Side-chain replacements in a minibinder against an Aeromonas nuclease-domain protein

The starting design was a helical minibinder of 86 residues, set against a PD-(D/E)XK nuclease domain-containing protein from Aeromonas. Every structure and binding outcome described here was computed, not measured.

Target sequence: MQYTLDGFEAPPELSTEEEKSNQQLQTKIRGILEEFKYAEGNNLAIPKTFKTRVPYEDLYGLKAFSAFVINHPLDGLTRVEPHQQQVSGSVDRKFPFFLQSAHKAPEPNVIILIEGQGHKKAAFEWLKFEATKCAEKNIKCYDLAEFTLWL

Starting binder sequence: MKEGLEGEELELYEKFERIILHLRHQMMLNPSNFKEALSETAEALTKEEKEFFLEVLDDVARVRGFDLTPGGDEEIAKKEVEKALQ

The binder's first helix lay across target residues D58 to L62 and reached the target helix bearing F97 and F98. Its second helix made mostly polar contacts with the target's E19, R53, K63 and F65, while its fourth met target R93 and K94. Each mutant was made from, and compared with, the best design so far, the incumbent.

The first mutant combined S to G at position 32 with N to D at position 33, in helix 2. The serine had hydrogen-bonded to target E19, and the asparagine to the backbone of target F65. Predicted affinity was far lower, and no reliable pose emerged. Lost hydrogen bonds or a helix loosened by glycine could have been responsible.

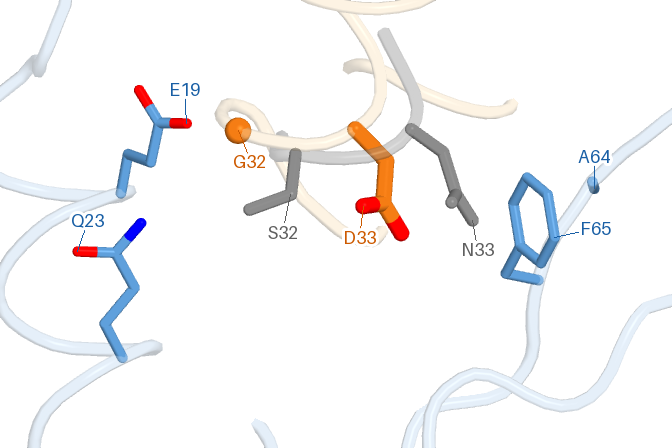
S32G and N33D overlaid on the earlier pose, with old side chains gray, new ones orange, and target E19, Q23, A64 and F65 blue. The close-ups each come from a single predicted structure, whose polar contacts are dashed; only those that persist from model to model count as bonds in the text.

In helix 1, L to G at position 21 came with M to A at position 28. The old side chains had rested on target Y60 and F97, respectively. The pair was predicted to weaken binding severely. The binder could not be placed with confidence, plausibly because both aromatic rings lost hydrophobic cover.

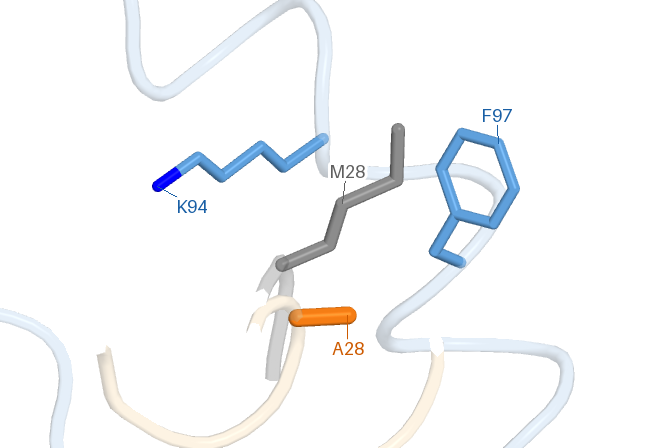
M28A overlaid on the earlier pose, beside target K94 and F97.

Next came H to W at position 22 and M to I at position 28. The histidine had hydrogen-bonded to target D58 and nestled against Y60 and L62, while the methionine touched target F97. This mutant underperformed badly in silico, with no dependable pose. Tryptophan may have been too bulky, though isoleucine could have contributed.

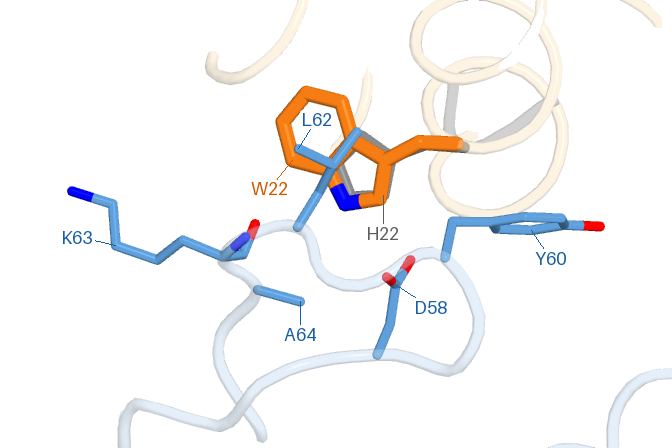
H22W overlaid on the earlier pose, among target D58, Y60 and L62.

H to V at position 22 was paired with N to I at position 30, changing the same histidine and a loop residue that only grazed target Q26 and F65. Predicted affinity fell steeply, and the pose became uncertain. Neither new side chain could form hydrogen bonds, which may have mattered most beside target D58.

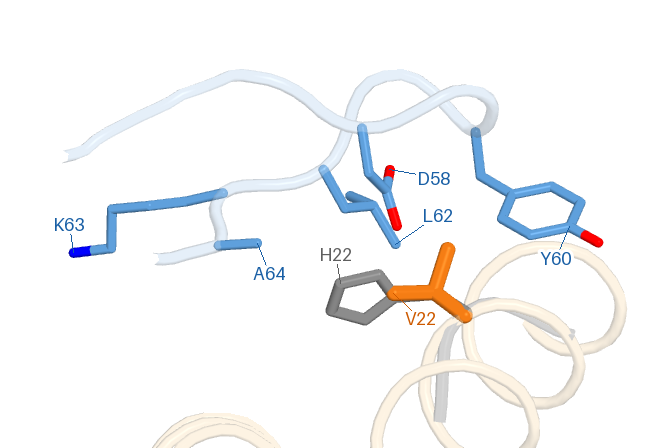
H22V overlaid on the earlier pose, near target D58, Y60 and L62.

At the end of helix 1, M to Y at position 28 accompanied L to T at position 29. The methionine had contacted target F97, and the leucine target F98 and S101. The mutant outperformed the start in silico and became the incumbent. Tyrosine hydrogen-bonded to target R93 and lay against K94 and F97, while threonine met target F97 and F98. Binder N30 gained a hydrogen bond to the target's F65 backbone and binder D67 a salt bridge to target R93, although binder Q26 lost its bond to target D58. These scattered changes suggested that the binder had settled differently.

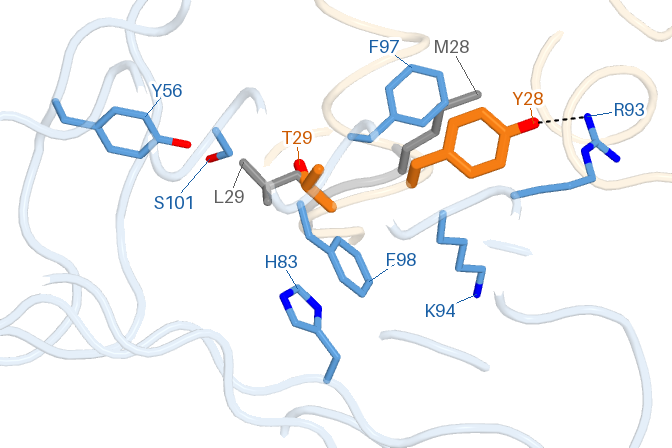
M28Y and L29T with target R93, K94, F97, F98 and S101.

Y to M at position 28 then restored the original residue in place of the ring that had reached target R93, K94 and F97. This was predicted to strengthen binding and was carried forward. Methionine kept the packing on target K94 and F97, binder Q26 regained target D58, and binder D73 formed a salt bridge with target K94. A flexible chain probably fitted better than the ring. The new incumbent differed from the start only by T29, so the threonine earned the credit for the net gain.

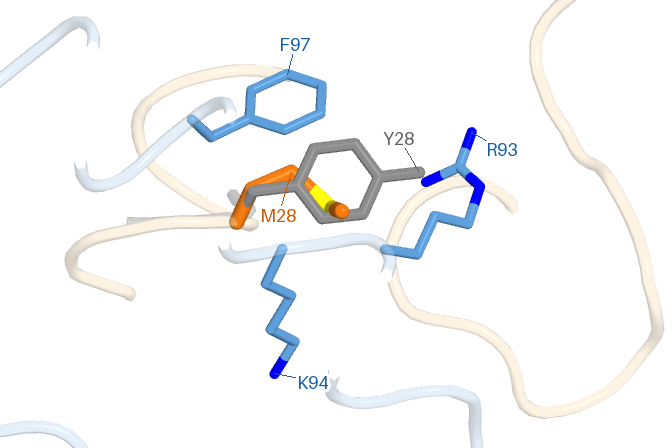
Y28M beside target R93, K94 and F97.

H to M at position 25 was tried with I to N at position 76. The histidine had touched target L59, Y60 and F97 and hydrogen-bonded to S101; the isoleucine, in helix 4, had no consistent target partner. The pair was expected to hurt greatly and gave no trustworthy pose. Either losing the ring or disturbing the binder's own packing might explain it.

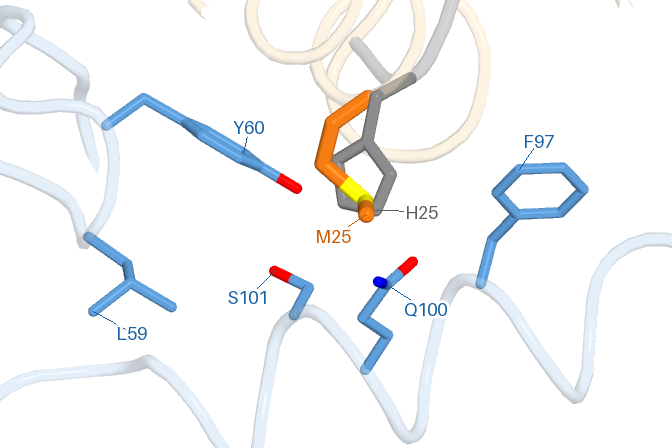
H25M among target L59, Y60, F97 and S101.

E to A at position 36 replaced the helix 2 glutamate that formed a salt bridge with target R53. This alone was predicted to impair binding severely. Alanine merely brushed target F8, and a new contact between binder R24 and target F97 did not compensate. The charge pair appeared to be an important anchor.

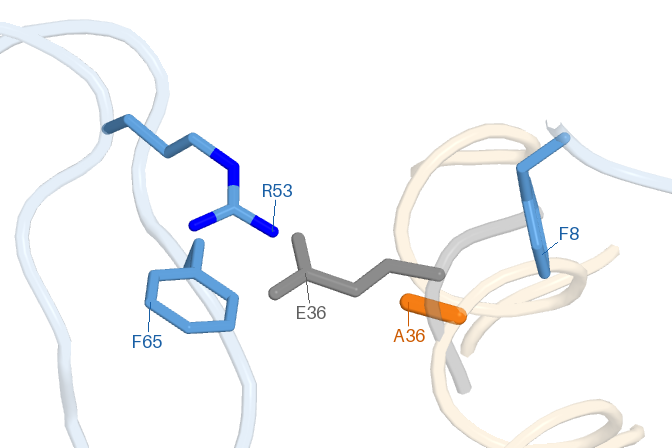
E36A with target F8, R53 and F65.

Another mutant carried M to D at position 28 and E to W at position 40. The methionine had lain on target K94 and F97, and the glutamate had paired with target K63. Predicted affinity was much lower, and the placement was unresolved. A carboxylate against an aromatic face and a broken salt bridge were both plausible costs.

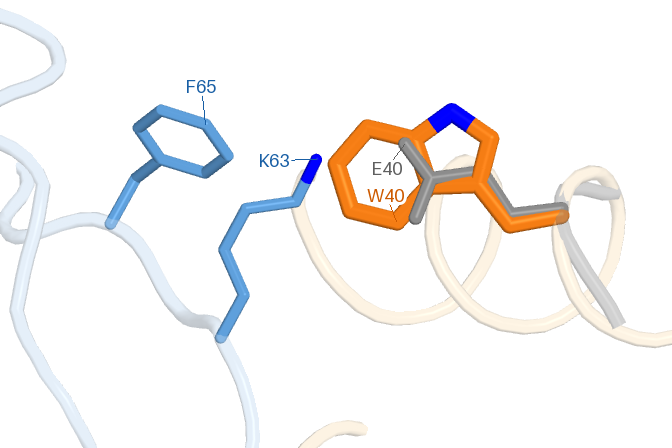
E40W overlaid on the earlier pose, near target K63 and F65.

T to D at position 29 came with N to F at position 33. The threonine had sat against target F97 and F98; the asparagine had touched target A64 and F65, bonding to the latter's backbone. The mutant fell far short of the incumbent in silico and had no convincing pose. Burying a charge was probably unfavorable, and phenylalanine could not supply the hydrogen bond.

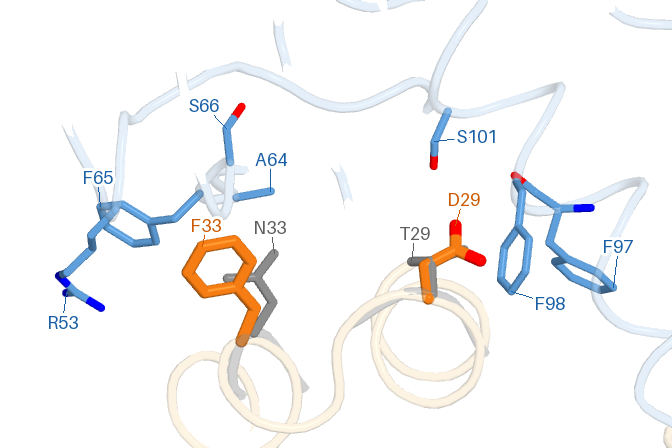
T29D and N33F overlaid on the earlier pose, with target A64, F65, F97 and F98.

M to F at position 27 was combined with P to I at position 31, on either side of the turn between the first two helices. The methionine had lacked a stable target contact, and the proline only skimmed target E18 and N22. The pair was predicted to improve binding, and both replacements were kept. Phenylalanine now met target S15, and isoleucine target S15 and E19. Binder S32 gained a hydrogen bond to target E19, while binder K35 reached target S15 and bonded to T16. Fuller packing along this target helix likely helped, though neither replacement was tested alone.

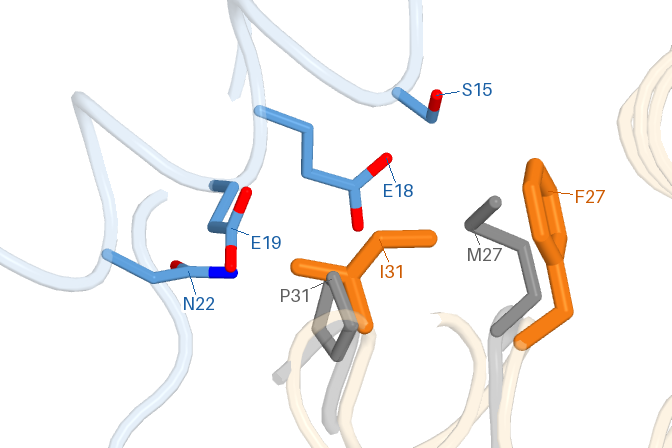
M27F and P31I facing target S15, E18, E19 and N22.

R to K at position 24 accompanied E to Y at position 80. The arginine had leaned on target F97, and the helix 4 glutamate had hydrogen-bonded to target S15, close to the like charge of target E13. Predicted affinity dropped sharply, with no reliable pose. Any relief of repulsion was apparently outweighed by disturbing one or both contacts.

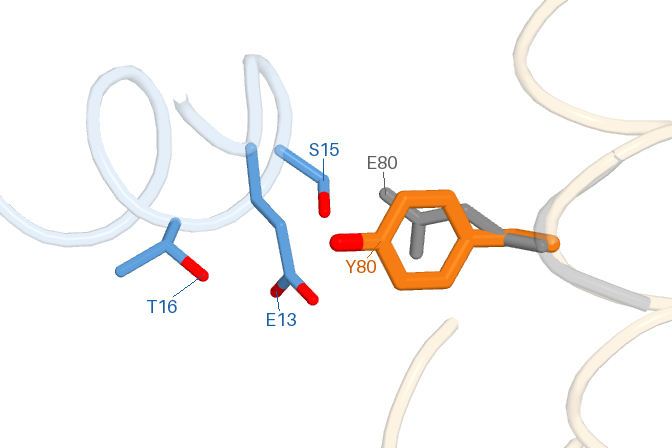
E80Y overlaid on the earlier pose, near target E13, S15 and T16.

L to V at position 21 shortened the side chain resting on target Y60. It was predicted to weaken binding. Valine still touched Y60, so the contacts did not explain the loss; a shorter reach or valine's poorer fit in helices might have.

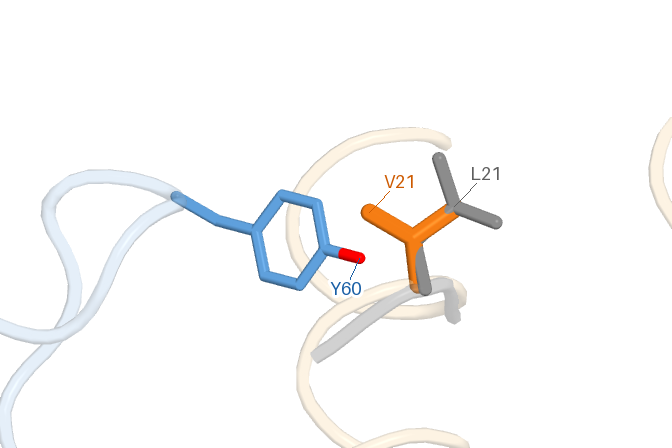
L21V against target Y60.

H to F at position 25 exchanged the ring lying among target L59, Y60 and F97. Predicted affinity was essentially unchanged, and the incumbent stayed. Phenylalanine kept those neighbors and added target Q100 and S101, suggesting that either ring filled the site adequately.

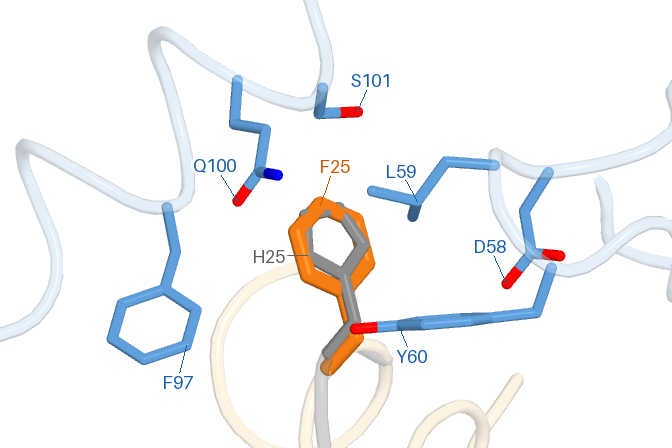
H25F among target L59, Y60, F97, Q100 and S101.

E to G at position 80 removed the side chain that bonded to target S15 near E13. The replacement was expected to hurt substantially. Glycine scarcely reached target F8 and P11, binder K35 lost its hold on target S15 and T16, and binder H22 lost a bond to the target's K63 backbone. The glutamate may have steadied the wider interface, or glycine may have frayed helix 4.

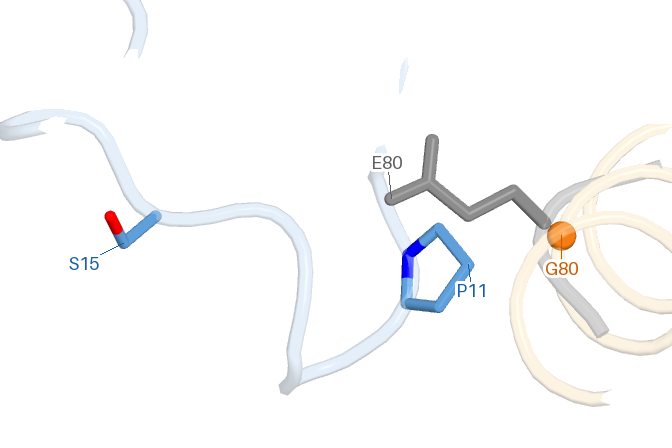
E80G with target P11 and S15.

I to V at position 19 was then tested together with H to F at position 25. The isoleucine had made only glancing contact with target L62, and the histidine lay against target L59, Y60 and F97. The mutant roughly matched the incumbent in silico and was not kept. Valine remained peripheral, and phenylalanine again reached target Q100 and S101, while binder T29 lost target F98. Both replacements seemed conservative enough to be tolerated.

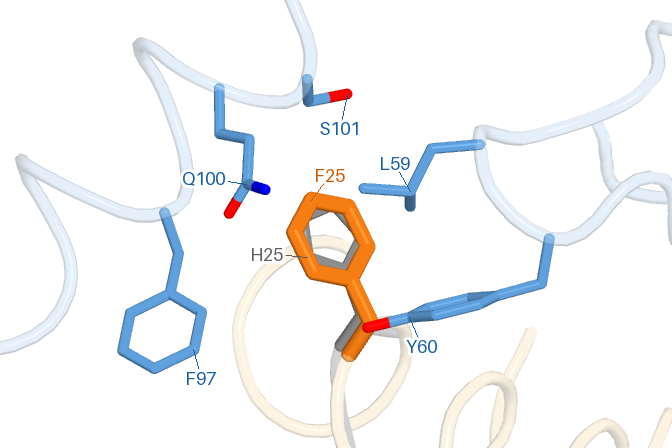
H25F beside target L59, Y60, F97, Q100 and S101.

I to K at position 31 put a charge where isoleucine had covered target S15 and E19. Predicted binding was about the same, so isoleucine stayed. Lysine formed a salt bridge with target E18 but approached the like charge of target K94. Binder F27 and K35 lost target S15, and binder S32 lost its bond to target E19, so gains and losses may have cancelled.

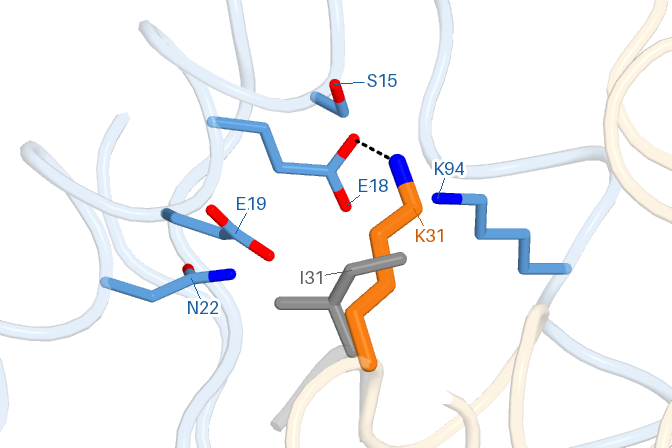
I31K with target S15, E18, E19 and K94.

H to L at position 22 was joined by F to L at position 27. The histidine had bonded to target D58 and the K63 backbone while touching Y60 and L62, and the phenylalanine had contacted target S15. The pair was predicted to impair binding greatly, leaving no credible pose. Leucine's inability to make the histidine's hydrogen bonds was a likely cause, though the other replacement could have shared the blame.

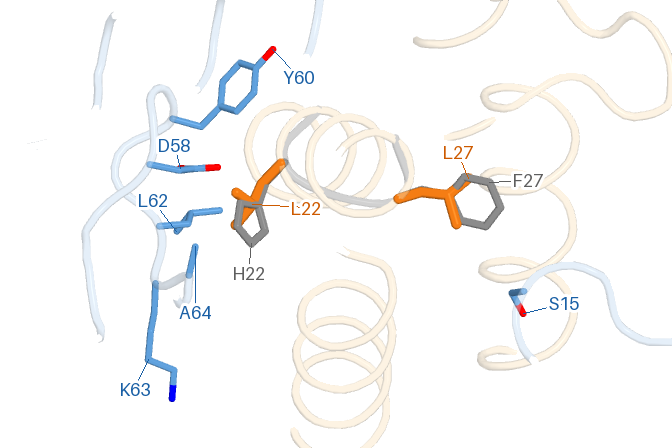
H22L and F27L overlaid on the earlier pose, with target S15, D58, Y60 and K63.

The best design overall carried M to F at position 27, L to T at position 29 and P to I at position 31. It far outperformed the start in silico, and its interface was confidently predicted.

Final binder sequence: MKEGLEGEELELYEKFERIILHLRHQFMTNISNFKEALSETAEALTKEEKEFFLEVLDDVARVRGFDLTPGGDEEIAKKEVEKALQ

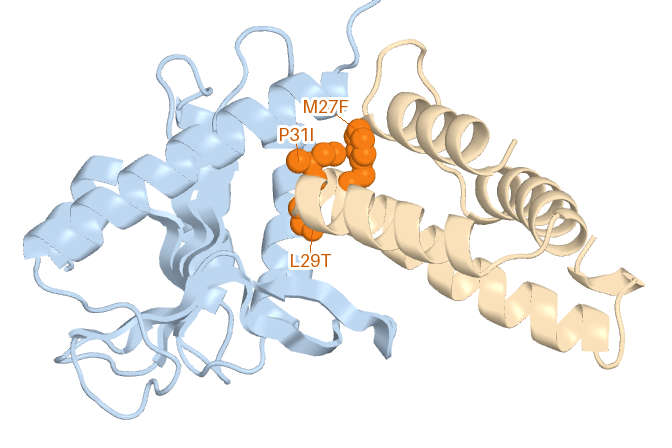
The final complex, with the target pale blue, the binder pale orange and side chains that differ from the start as orange spheres.

The predictions favored a first helix that covered the target's Y60, F97 and F98: leucine over valine at binder position 21, a histidine or phenylalanine ring at 25, methionine over tyrosine at 28, and threonine over leucine at 29. Binder H22 supplied both packing and hydrogen bonds around target D58, and every mutant lacking it fared far worse, although each carried a second replacement. Against target S15 and E19, the favored binder pair was F27 with I31, and lysine was tolerated at 31.

Around this core, the predictions favored keeping the binder's polar anchors, most clearly E36 opposite target R53 and E80 beside target S15. Binder S32, N33 and E40 also looked worth preserving, on the weaker evidence of paired replacements. The things to avoid were cutting contact residues down to glycine or alanine and, more tentatively, placing acids at binder positions 28 and 29 against the target's aromatic patch.